# Mutating a nanobody against a DUF4318 protein

The target is a DUF4318 domain-containing protein from Eubacteriales, or possibly one domain of it.

Target sequence: MKKELIIFQDTHPKNQTEIKKSIEHFCREHSLEYRFLPQKGAVCFYMDGEFYKTKIEKETLDGPAYWMIRCQCQPRAAKA

Starting nanobody, numbered sequentially rather than by an antibody scheme: QVQLVESGGGLVRPGGSLRLSCAASGSISLISINGWYRQAPGKQRELVARIISSGSIFYADSVKGRFTISRDNAKNAVYLQMNSLKPEDTAVYYCNAILAFPGRGKYWGQGTQVTVSS

Predicted complex (target, then binder):
Amino acid sequence: MKKELIIFQDTHPKNQTEIKKSIEHFCREHSLEYRFLPQKGAVCFYMDGEFYKTKIEKETLDGPAYWMIRCQCQPRAAKA
Amino acid sequence: QVQLVESGGGLVRPGGSLRLSCAASGSISLISINGWYRQAPGKQRELVARIISSGSIFYADSVKGRFTISRDNAKNAVYLQMNSLKPEDTAVYYCNAILAFPGRGKYWGQGTQVTVSS
């Protein structure tokens, strides 16, 4: 079963910088090691030795909308 | 696995107060969202209050100014202080938790009955 991290927030993370800041904050708060990969498009990173690819989703089911940074565990990146 | 247990429900007169508690136990997990929902007989379950780990709080219009959600991260517990209760608040109240890690999941408690009646 693949691991998944979901970071929830009120604001739309508009760009890679905001996505990275949210991930950094989460990792530092929970003492998780992380390293971002330099690439265009979706933010990708390692966390505690596993590779994650991010996807931004909006949730509207209950109450006001909120945003999710969905970090889905993947096979290791070839260039990592 | 996370297990949620609600407590604090009961019978109270209009204008009274109750404090609901929801304790999470089981595997250590990072909880990102806690919410209180309620369901009256014959009605759909509705969101009453929600707190996100970033600190943002939402209240349904019907409870604003009367209900307060709070969270104790050290105890993995969430609370709903209900003041100025009305007969319309009568329902089964459910707490829920949405995990940040290590996986996707919404967890629900068994519910606690709140009855507001003369």

The structures here are computed, not measured, so read every effect on binding as a prediction.

## 1. Arg50 to Lys and Ile98 to Val

Mutating Arg50 to Lys in CDR2 and Ile98 to Val in CDR3 is predicted to leave binding about the same. Lys50 keeps arginine's hydrogen bond to the backbone of target Asp62 and its contact with target Tyr66, but loses the bond to target Pro64. Val98 still rests against target Phe8. Both mutations preserve side-chain character, which may explain the tolerance. The starting design remains the running best.

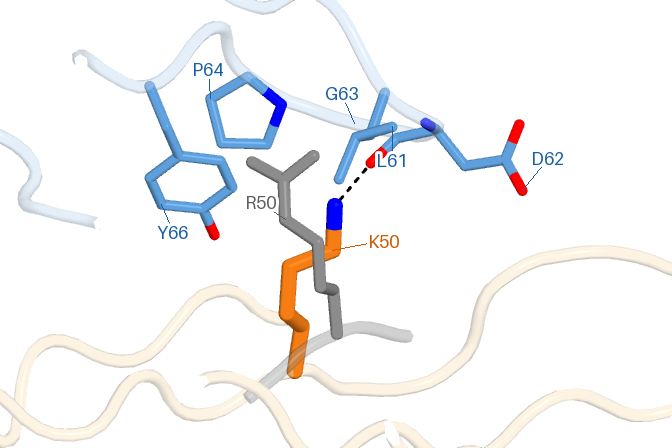
Arg50 to Lys near target Asp62, Pro64 and Tyr66, with the old side chain gray, the new one orange and target residues blue. In every panel, a dashed line is a polar contact in that particular model; the description keeps to bonds found in a majority of the models.

## 2. Pro102 to Asp and Arg104 to Tyr

This CDR3 mutant, Pro102 to Asp with Arg104 to Tyr, shows no clear change in predicted binding and is set aside. Position 102 only grazes the target either way. Arg104 forms a salt bridge with target Glu4 and touches target Ile6, whereas tyrosine finds no lasting contact. The arginine also lies near target Arg70, so relief from repulsion may offset the lost attraction.

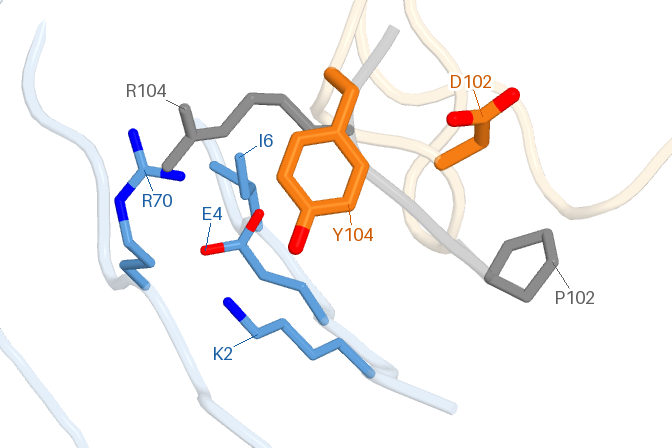
Pro102 to Asp and Arg104 to Tyr, with target Glu4, Ile6 and Arg70.

## 3. Ser56 to Tyr and Ala100 to Val

Ser56 to Tyr in CDR2, paired with Ala100 to Val in CDR3, is predicted to weaken binding, and neither is kept. In the running best, Ser56 hydrogen-bonds to target Asp10, and Ala100 pairs backbone to backbone with target Ile6. The mutant cannot be placed reliably on the target. Extra bulk might disturb either close approach.

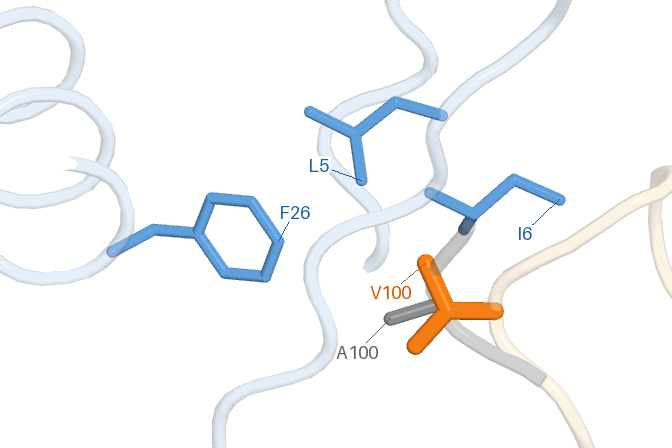
Ala100 to Val beside target Leu5, Ile6 and Phe26.

## 4. Ile33 to Leu and Ile52 to Val

With Ile33 to Leu in CDR1 and Ile52 to Val in CDR2, predicted binding holds steady. Leu33 retains contact with target Phe8 and Tyr66, while Val52 stays on Phe8 and adds target Gln9. Binder Ser32 gains a hydrogen bond to the Phe8 backbone as binder Arg50 loses its bond to target Asp62. Similar hydrophobic side chains seem to serve these aromatic rings equally well, and the running best stands.

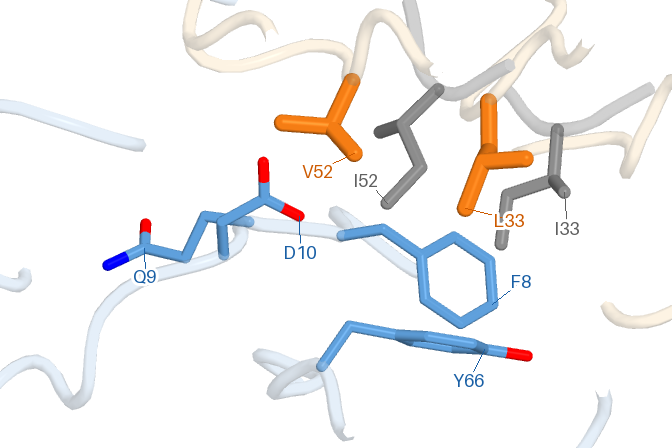
Ile33 to Leu and Ile52 to Val around target Phe8, Gln9 and Tyr66.

## 5. Ile33 to Met and Ile52 to Arg

Changing the same positions, Ile33 to Met and Ile52 to Arg, is predicted to weaken binding, so the mutant is dropped. Both isoleucines lie against target Phe8, but their replacements have no dependable modeled position. A long, charged arginine may suit this hydrophobic spot poorly, though methionine could share responsibility.

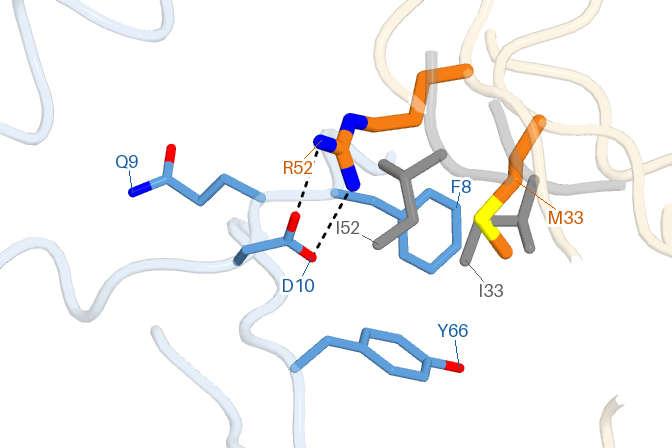
Ile33 to Met and Ile52 to Arg around target Phe8, Asp10 and Tyr66.

## 6. Ser56 to Ala and Phe101 to Tyr

Predicted binding barely moves with Ser56 to Ala in CDR2 and Phe101 to Tyr in CDR3. Lacking a hydroxyl, Ala56 touches target Asp10 without hydrogen-bonding to it. Tyr101 keeps phenylalanine's contact with target Leu5 but gives up target Lys3 and Glu4. The lost interactions appear dispensable here, yet nothing is gained and neither mutation is retained.

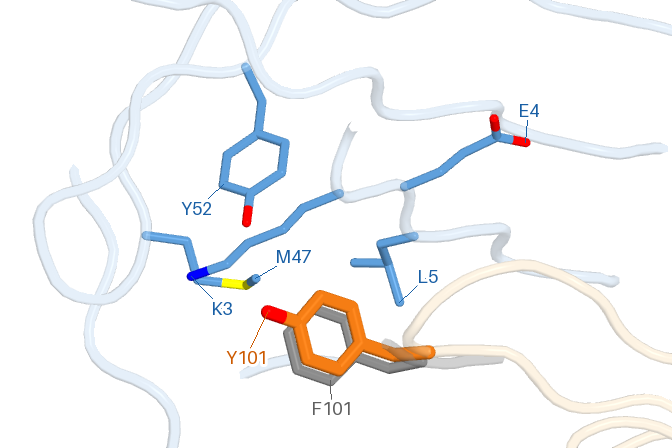
Phe101 to Tyr among target Lys3, Leu5, Met47 and Tyr52.

## 7. Ser32 to Asn and Phe101 to Leu

Ser32 to Asn in CDR1 and Phe101 to Leu in CDR3 are together predicted to weaken binding. Ser32 normally sits against target Phe8, and Phe101 lies along target Lys3, Glu4 and Leu5. The mutant's placement is uncertain, so crowding at 32 and loss of the broad ring at 101 are only possible causes. The running best is unchanged.

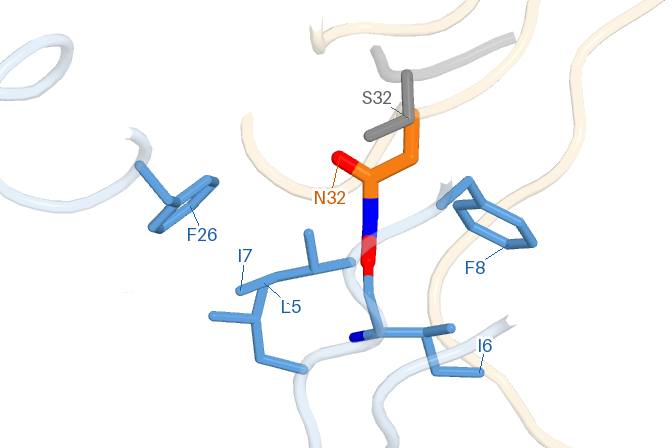
Ser32 to Asn near target Ile6, Phe8 and Phe26.

## 8. Leu30 to Phe and Ile98 to Pro

The mutant carrying Leu30 to Phe in CDR1 and Ile98 to Pro in CDR3 is also predicted to weaken binding and is discarded. Leu30 meets Phe26 and His30 on a target helix, while Ile98 meets target Phe8. No trustworthy arrangement emerges for the mutant. Phenylalanine may be too large, or proline, which restricts the backbone and lacks an amide hydrogen, may distort CDR3.

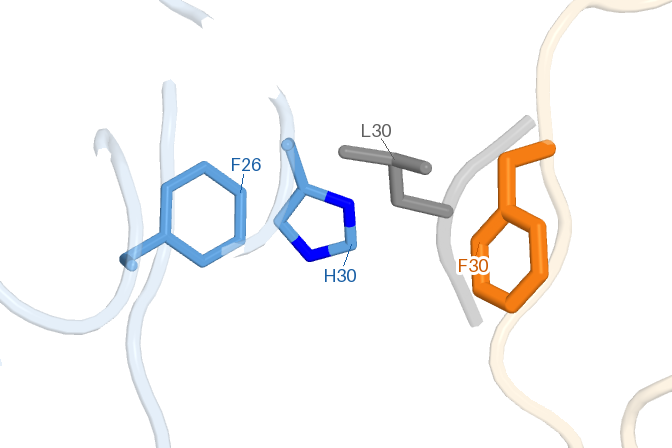
Leu30 to Phe beside target Phe26 and His30, with the mutant laid onto the earlier design's pose.

## 9. Arg50 to Phe and Pro102 to Asn

Arg50 to Phe in CDR2 with Pro102 to Asn in CDR3 has little predicted effect on binding. Phe50 leans on target Pro64, giving up arginine's backbone hydrogen bonds and its contact with target Tyr66. Asn102, unlike the loosely touching proline, hydrogen-bonds to the backbone of target Glu4. Binder Ile33 also loses target Tyr66, and binder Phe101 loses target Lys3. Gains and losses may cancel, and the running best stays.

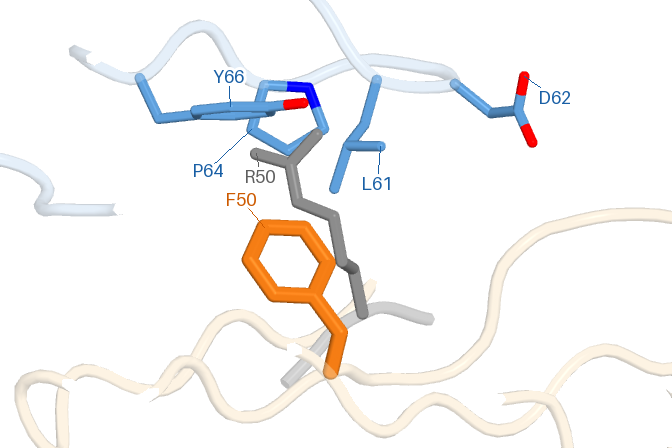
Arg50 to Phe near target Asp62, Pro64 and Tyr66.

## 10. Ser32 to Phe and Gly103 to Tyr

Introducing Ser32 to Phe in CDR1 and Gly103 to Tyr in CDR3 leaves predicted binding roughly level. The small original residues touch target Phe8 and, faintly, target Glu4, respectively. The mutant's position on the target is unresolved, so contacts cannot explain the result or show that the rings fit. Neither is carried forward.

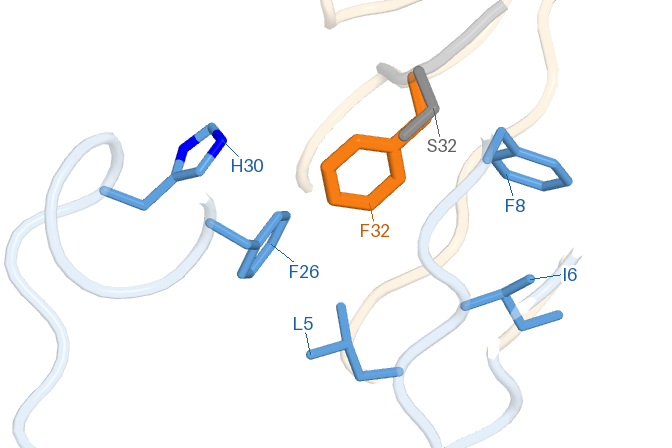
Ser32 to Phe among target Ile6, Phe8 and Phe26.

## 11. Pro102 to Gln and Gly103 to Asn

Pro102 to Gln and Gly103 to Asn, neighbors in CDR3, are predicted neither to strengthen nor to weaken binding. Gln102 forms a backbone hydrogen bond with target Glu4, which proline only brushes. Asn103 remains as peripheral as glycine, and binder Phe101 loses target Lys3. The added bond seems insufficient to improve on the running best.

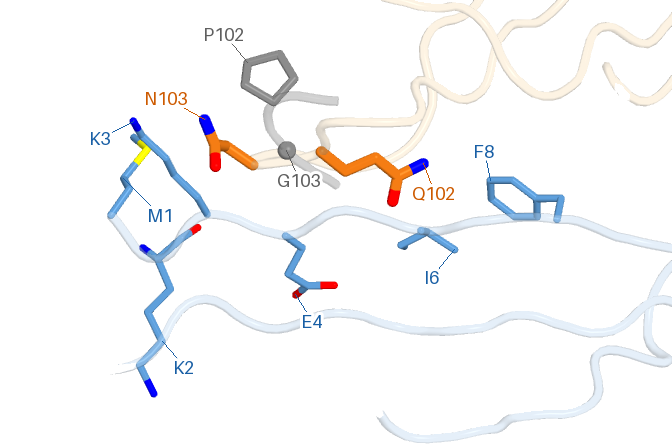
Pro102 to Gln and Gly103 to Asn near target Lys2, Lys3 and Glu4, with the old binder laid onto the new pose.

## 12. Ala100 to Gly and Pro102 to Ser

For Ala100 to Gly with Pro102 to Ser, both in CDR3, predicted binding is again about unchanged. Both mutations should make the backbone more flexible around the hydrogen bond from Ala100 to target Ile6. The mutant is modeled too uncertainly to tell whether that bond survives, and the starting design remains the running best.

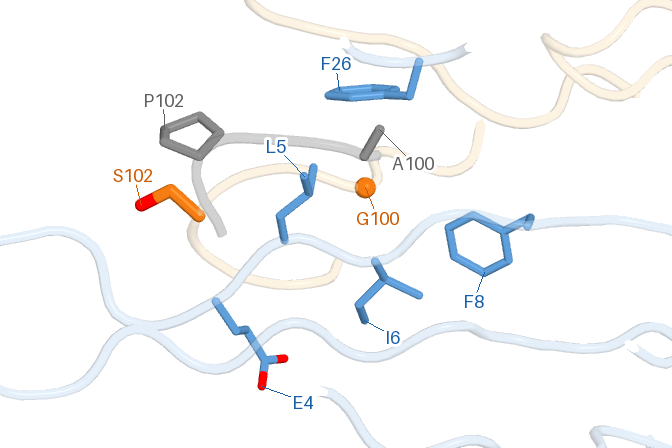
Ala100 to Gly and Pro102 to Ser alongside target Glu4, Leu5 and Ile6.

## 13. Ile31 to Phe and Ile33 to Ala

In CDR1, Ile31 to Phe with Ile33 to Ala is predicted to strengthen binding greatly, and this mutant becomes the running best. Phe31 lightly touches target Phe26, where isoleucine had no steady partner. Ala33 only skims target Phe8 and no longer reaches target Tyr66.

The new contacts are mostly elsewhere. Binder Ser32 gains target Ile6, framework Leu47 gains target Pro64, and binder Arg50 shifts its hydrogen bonding from the backbones of target Asp62 and Pro64 to that of target Leu61. A smaller residue at 33 may let the surfaces settle together better, although the mutations' contributions cannot be separated.

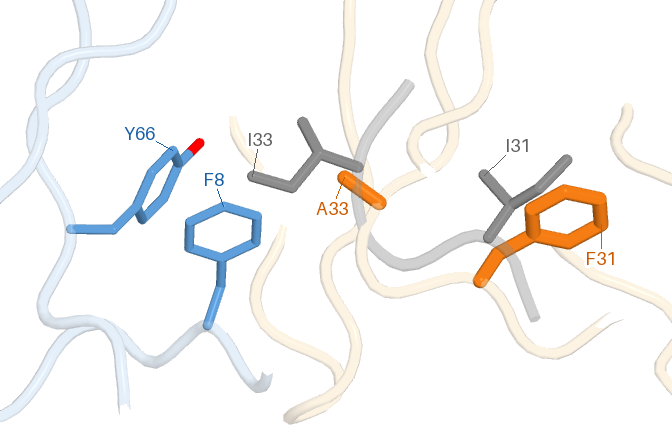
Ile31 to Phe and Ile33 to Ala, with target Phe8 and Tyr66.

## 14. Ser32 to Trp and Ala100 to Asp

Made on this new running best, Ser32 to Trp in CDR1 and Ala100 to Asp in CDR3 are predicted to weaken binding sharply and are dropped. Ser32 nestles against target Ile6 and Phe8, while Ala100 bonds to the Ile6 backbone and touches target Phe26. The mutant has no reliable placement. Tryptophan's bulk or aspartate's charge could plausibly disrupt this close, hydrophobic region.

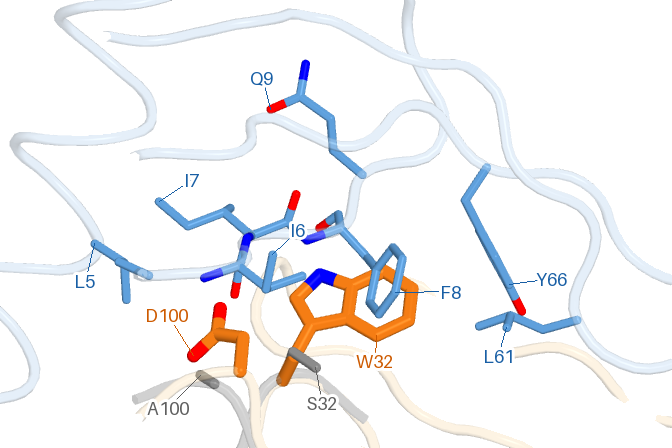
Ser32 to Trp and Ala100 to Asp near target Ile6 and Phe8, with the mutant laid onto the earlier design's pose.

## 15. Asn34 to Met and Pro102 to Asp

Combining Asn34 to Met in CDR1 with Pro102 to Asp in CDR3 is predicted to weaken binding, so the running best stands. Neither residue at 34 engages the target steadily. Pro102 by now touches target Lys3 and pairs with the backbone of target Glu4, and aspartate loses both interactions.

Binder Ser32 and Ser54 gain hydrogen bonds to the target backbone, but binder Ser53 loses target Phe26 and binder Arg104 loses a salt bridge with target Glu59. Asp102 was tolerated in mutant 2, perhaps because proline then had less to lose. An indirect effect of Met34 is also possible.

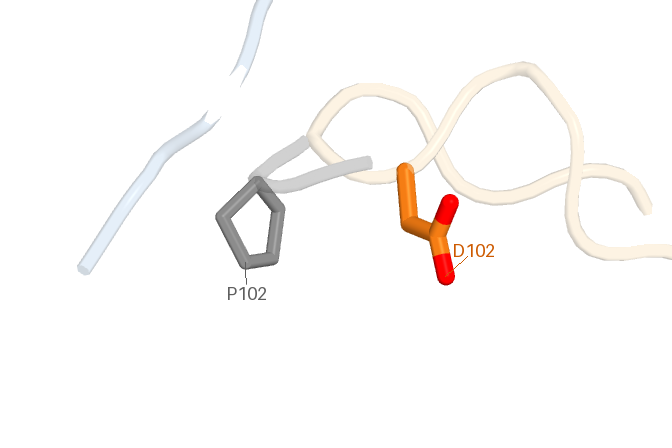
Pro102 to Asp, with the old binder laid onto the new pose and no target residue close enough to draw.

## 16. Ala33 to Asn and Ser53 to Leu

A large weakening of binding is predicted for Ala33 to Asn in CDR1 with Ser53 to Leu in CDR2, and neither is kept. Asn33 grazes target Leu61 as well as Phe8. Leu53 still touches target Phe26 but cannot make serine's hydrogen bond to the Phe8 backbone. The contacts gained by binder Ser32, Leu47 and Arg50 in mutant 13 all vanish, suggesting that the larger side chains undo that fit.

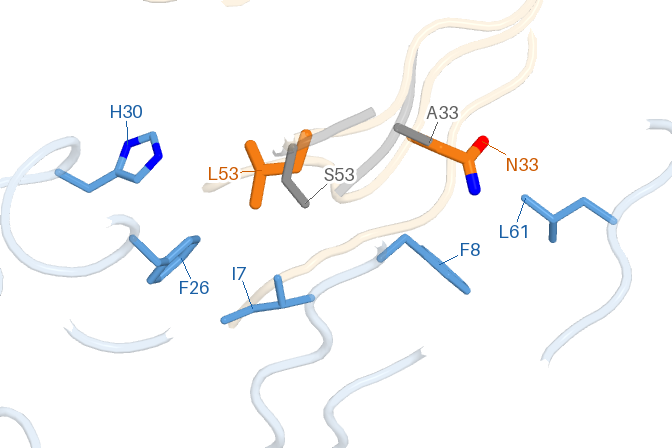
Ala33 to Asn and Ser53 to Leu near target Phe8, Phe26 and Leu61.

## 17. Gly103 to His and Lys106 to Gln

Gly103 to His and Lys106 to Gln, both in CDR3, are predicted to strengthen binding, and the pair joins the running best. Glycine only brushes target Glu4, whereas histidine rests against target Met1 and hydrogen-bonds to the backbone of target Lys2. Gln106 loses lysine's faint contact with target Asp62. Histidine's ring offers both surface and polar atoms, making it the likelier contributor, though it is not tested alone.

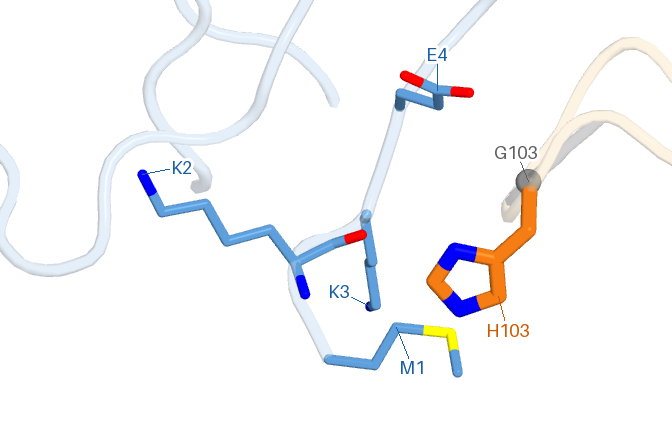
Gly103 to His beside target Met1, Lys2 and Glu4.

## 18. Phe31 to Val and Pro102 to Arg

Phe31 to Val in CDR1 with Pro102 to Arg in CDR3 is predicted to weaken binding substantially, leaving the running best in place. Val31 skims target His30 as well as Phe26. Arg102 keeps the backbone bond to target Glu4, adds a salt bridge to it and trades target Lys3 for Ile6, but approaches the like-charged target Arg70.

Binder Arg50 gains a salt bridge and binder Ser32 a hydrogen bond. However, binder Ile98 loses target Phe8, His103 its bond to target Lys2, and Arg104 its bridge to target Glu59. These losses, repulsion or removal of the Phe31 ring may outweigh the gains.

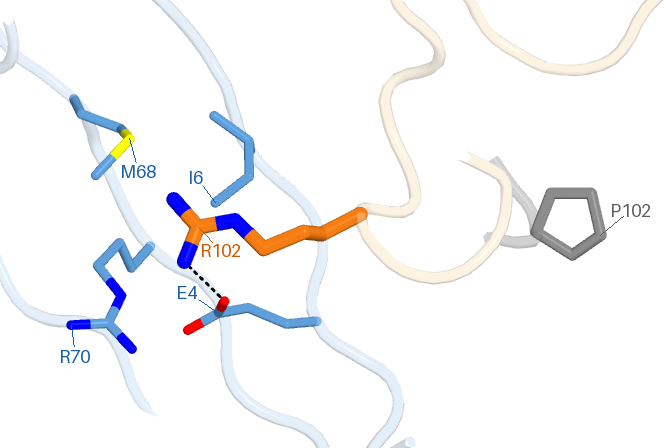
Pro102 to Arg near target Glu4, Ile6 and Arg70, with the old binder laid onto the new pose.

## What this target wants from a binder

The overall best is mutant 17, carrying Ile31 to Phe, Ile33 to Ala, Gly103 to His and Lys106 to Gln. Its interface is confidently modeled, and its predicted binding is far stronger than the starting design's.

Final sequence: QVQLVESGGGLVRPGGSLRLSCAASGSISLFSANGWYRQAPGKQRELVARIISSGSIFYADSVKGRFTISRDNAKNAVYLQMNSLKPEDTAVYYCNAILAFPHRGQYWGQGTQVTVSS

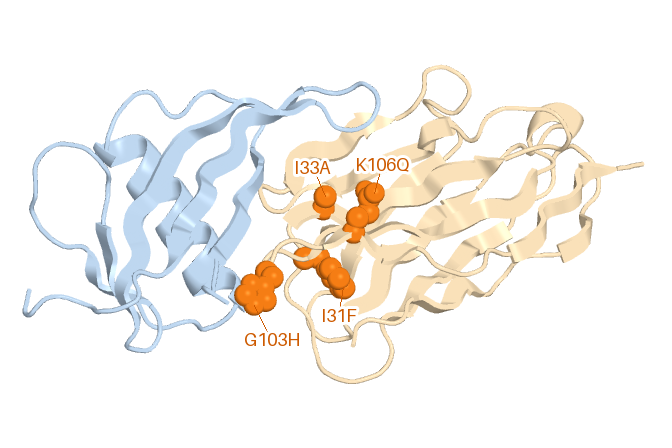
The whole final complex, with the target pale blue, the binder pale orange and side chains that differ from the start as orange spheres.

The predictions favor hydrophobic side chains on the target's aromatic patch: binder Ile52 and Ile98 on Phe8, and binder Leu30 on Phe26 and His30. They also favor small residues at binder positions 32, 33, 53 and 100, with Ser53 bonding to the target backbone and Phe31 accompanying Ala33.

In CDR3, the favored arrangement pairs the backbones of Ala100 and Pro102 with the target strand at Ile6 and Glu4. Aromatic Phe101 covers target Leu5, Met47 and Tyr52, and His103 reaches the target's N-terminus. Binder Tyr37, Leu47, Arg50 and Phe58 hold the target loop from Leu61 to Pro64, although position 50 tolerated substitution in the starting design.

The predictions argue against crowding the small positions, placing charge at 52 or 100, putting proline at 98, or bringing another arginine near target Arg70. Each warning comes from paired mutations and is therefore an inference. Added hydrogen bonds and salt bridges do not reliably help, and the largest predicted gain comes with a shift in fit across the interface.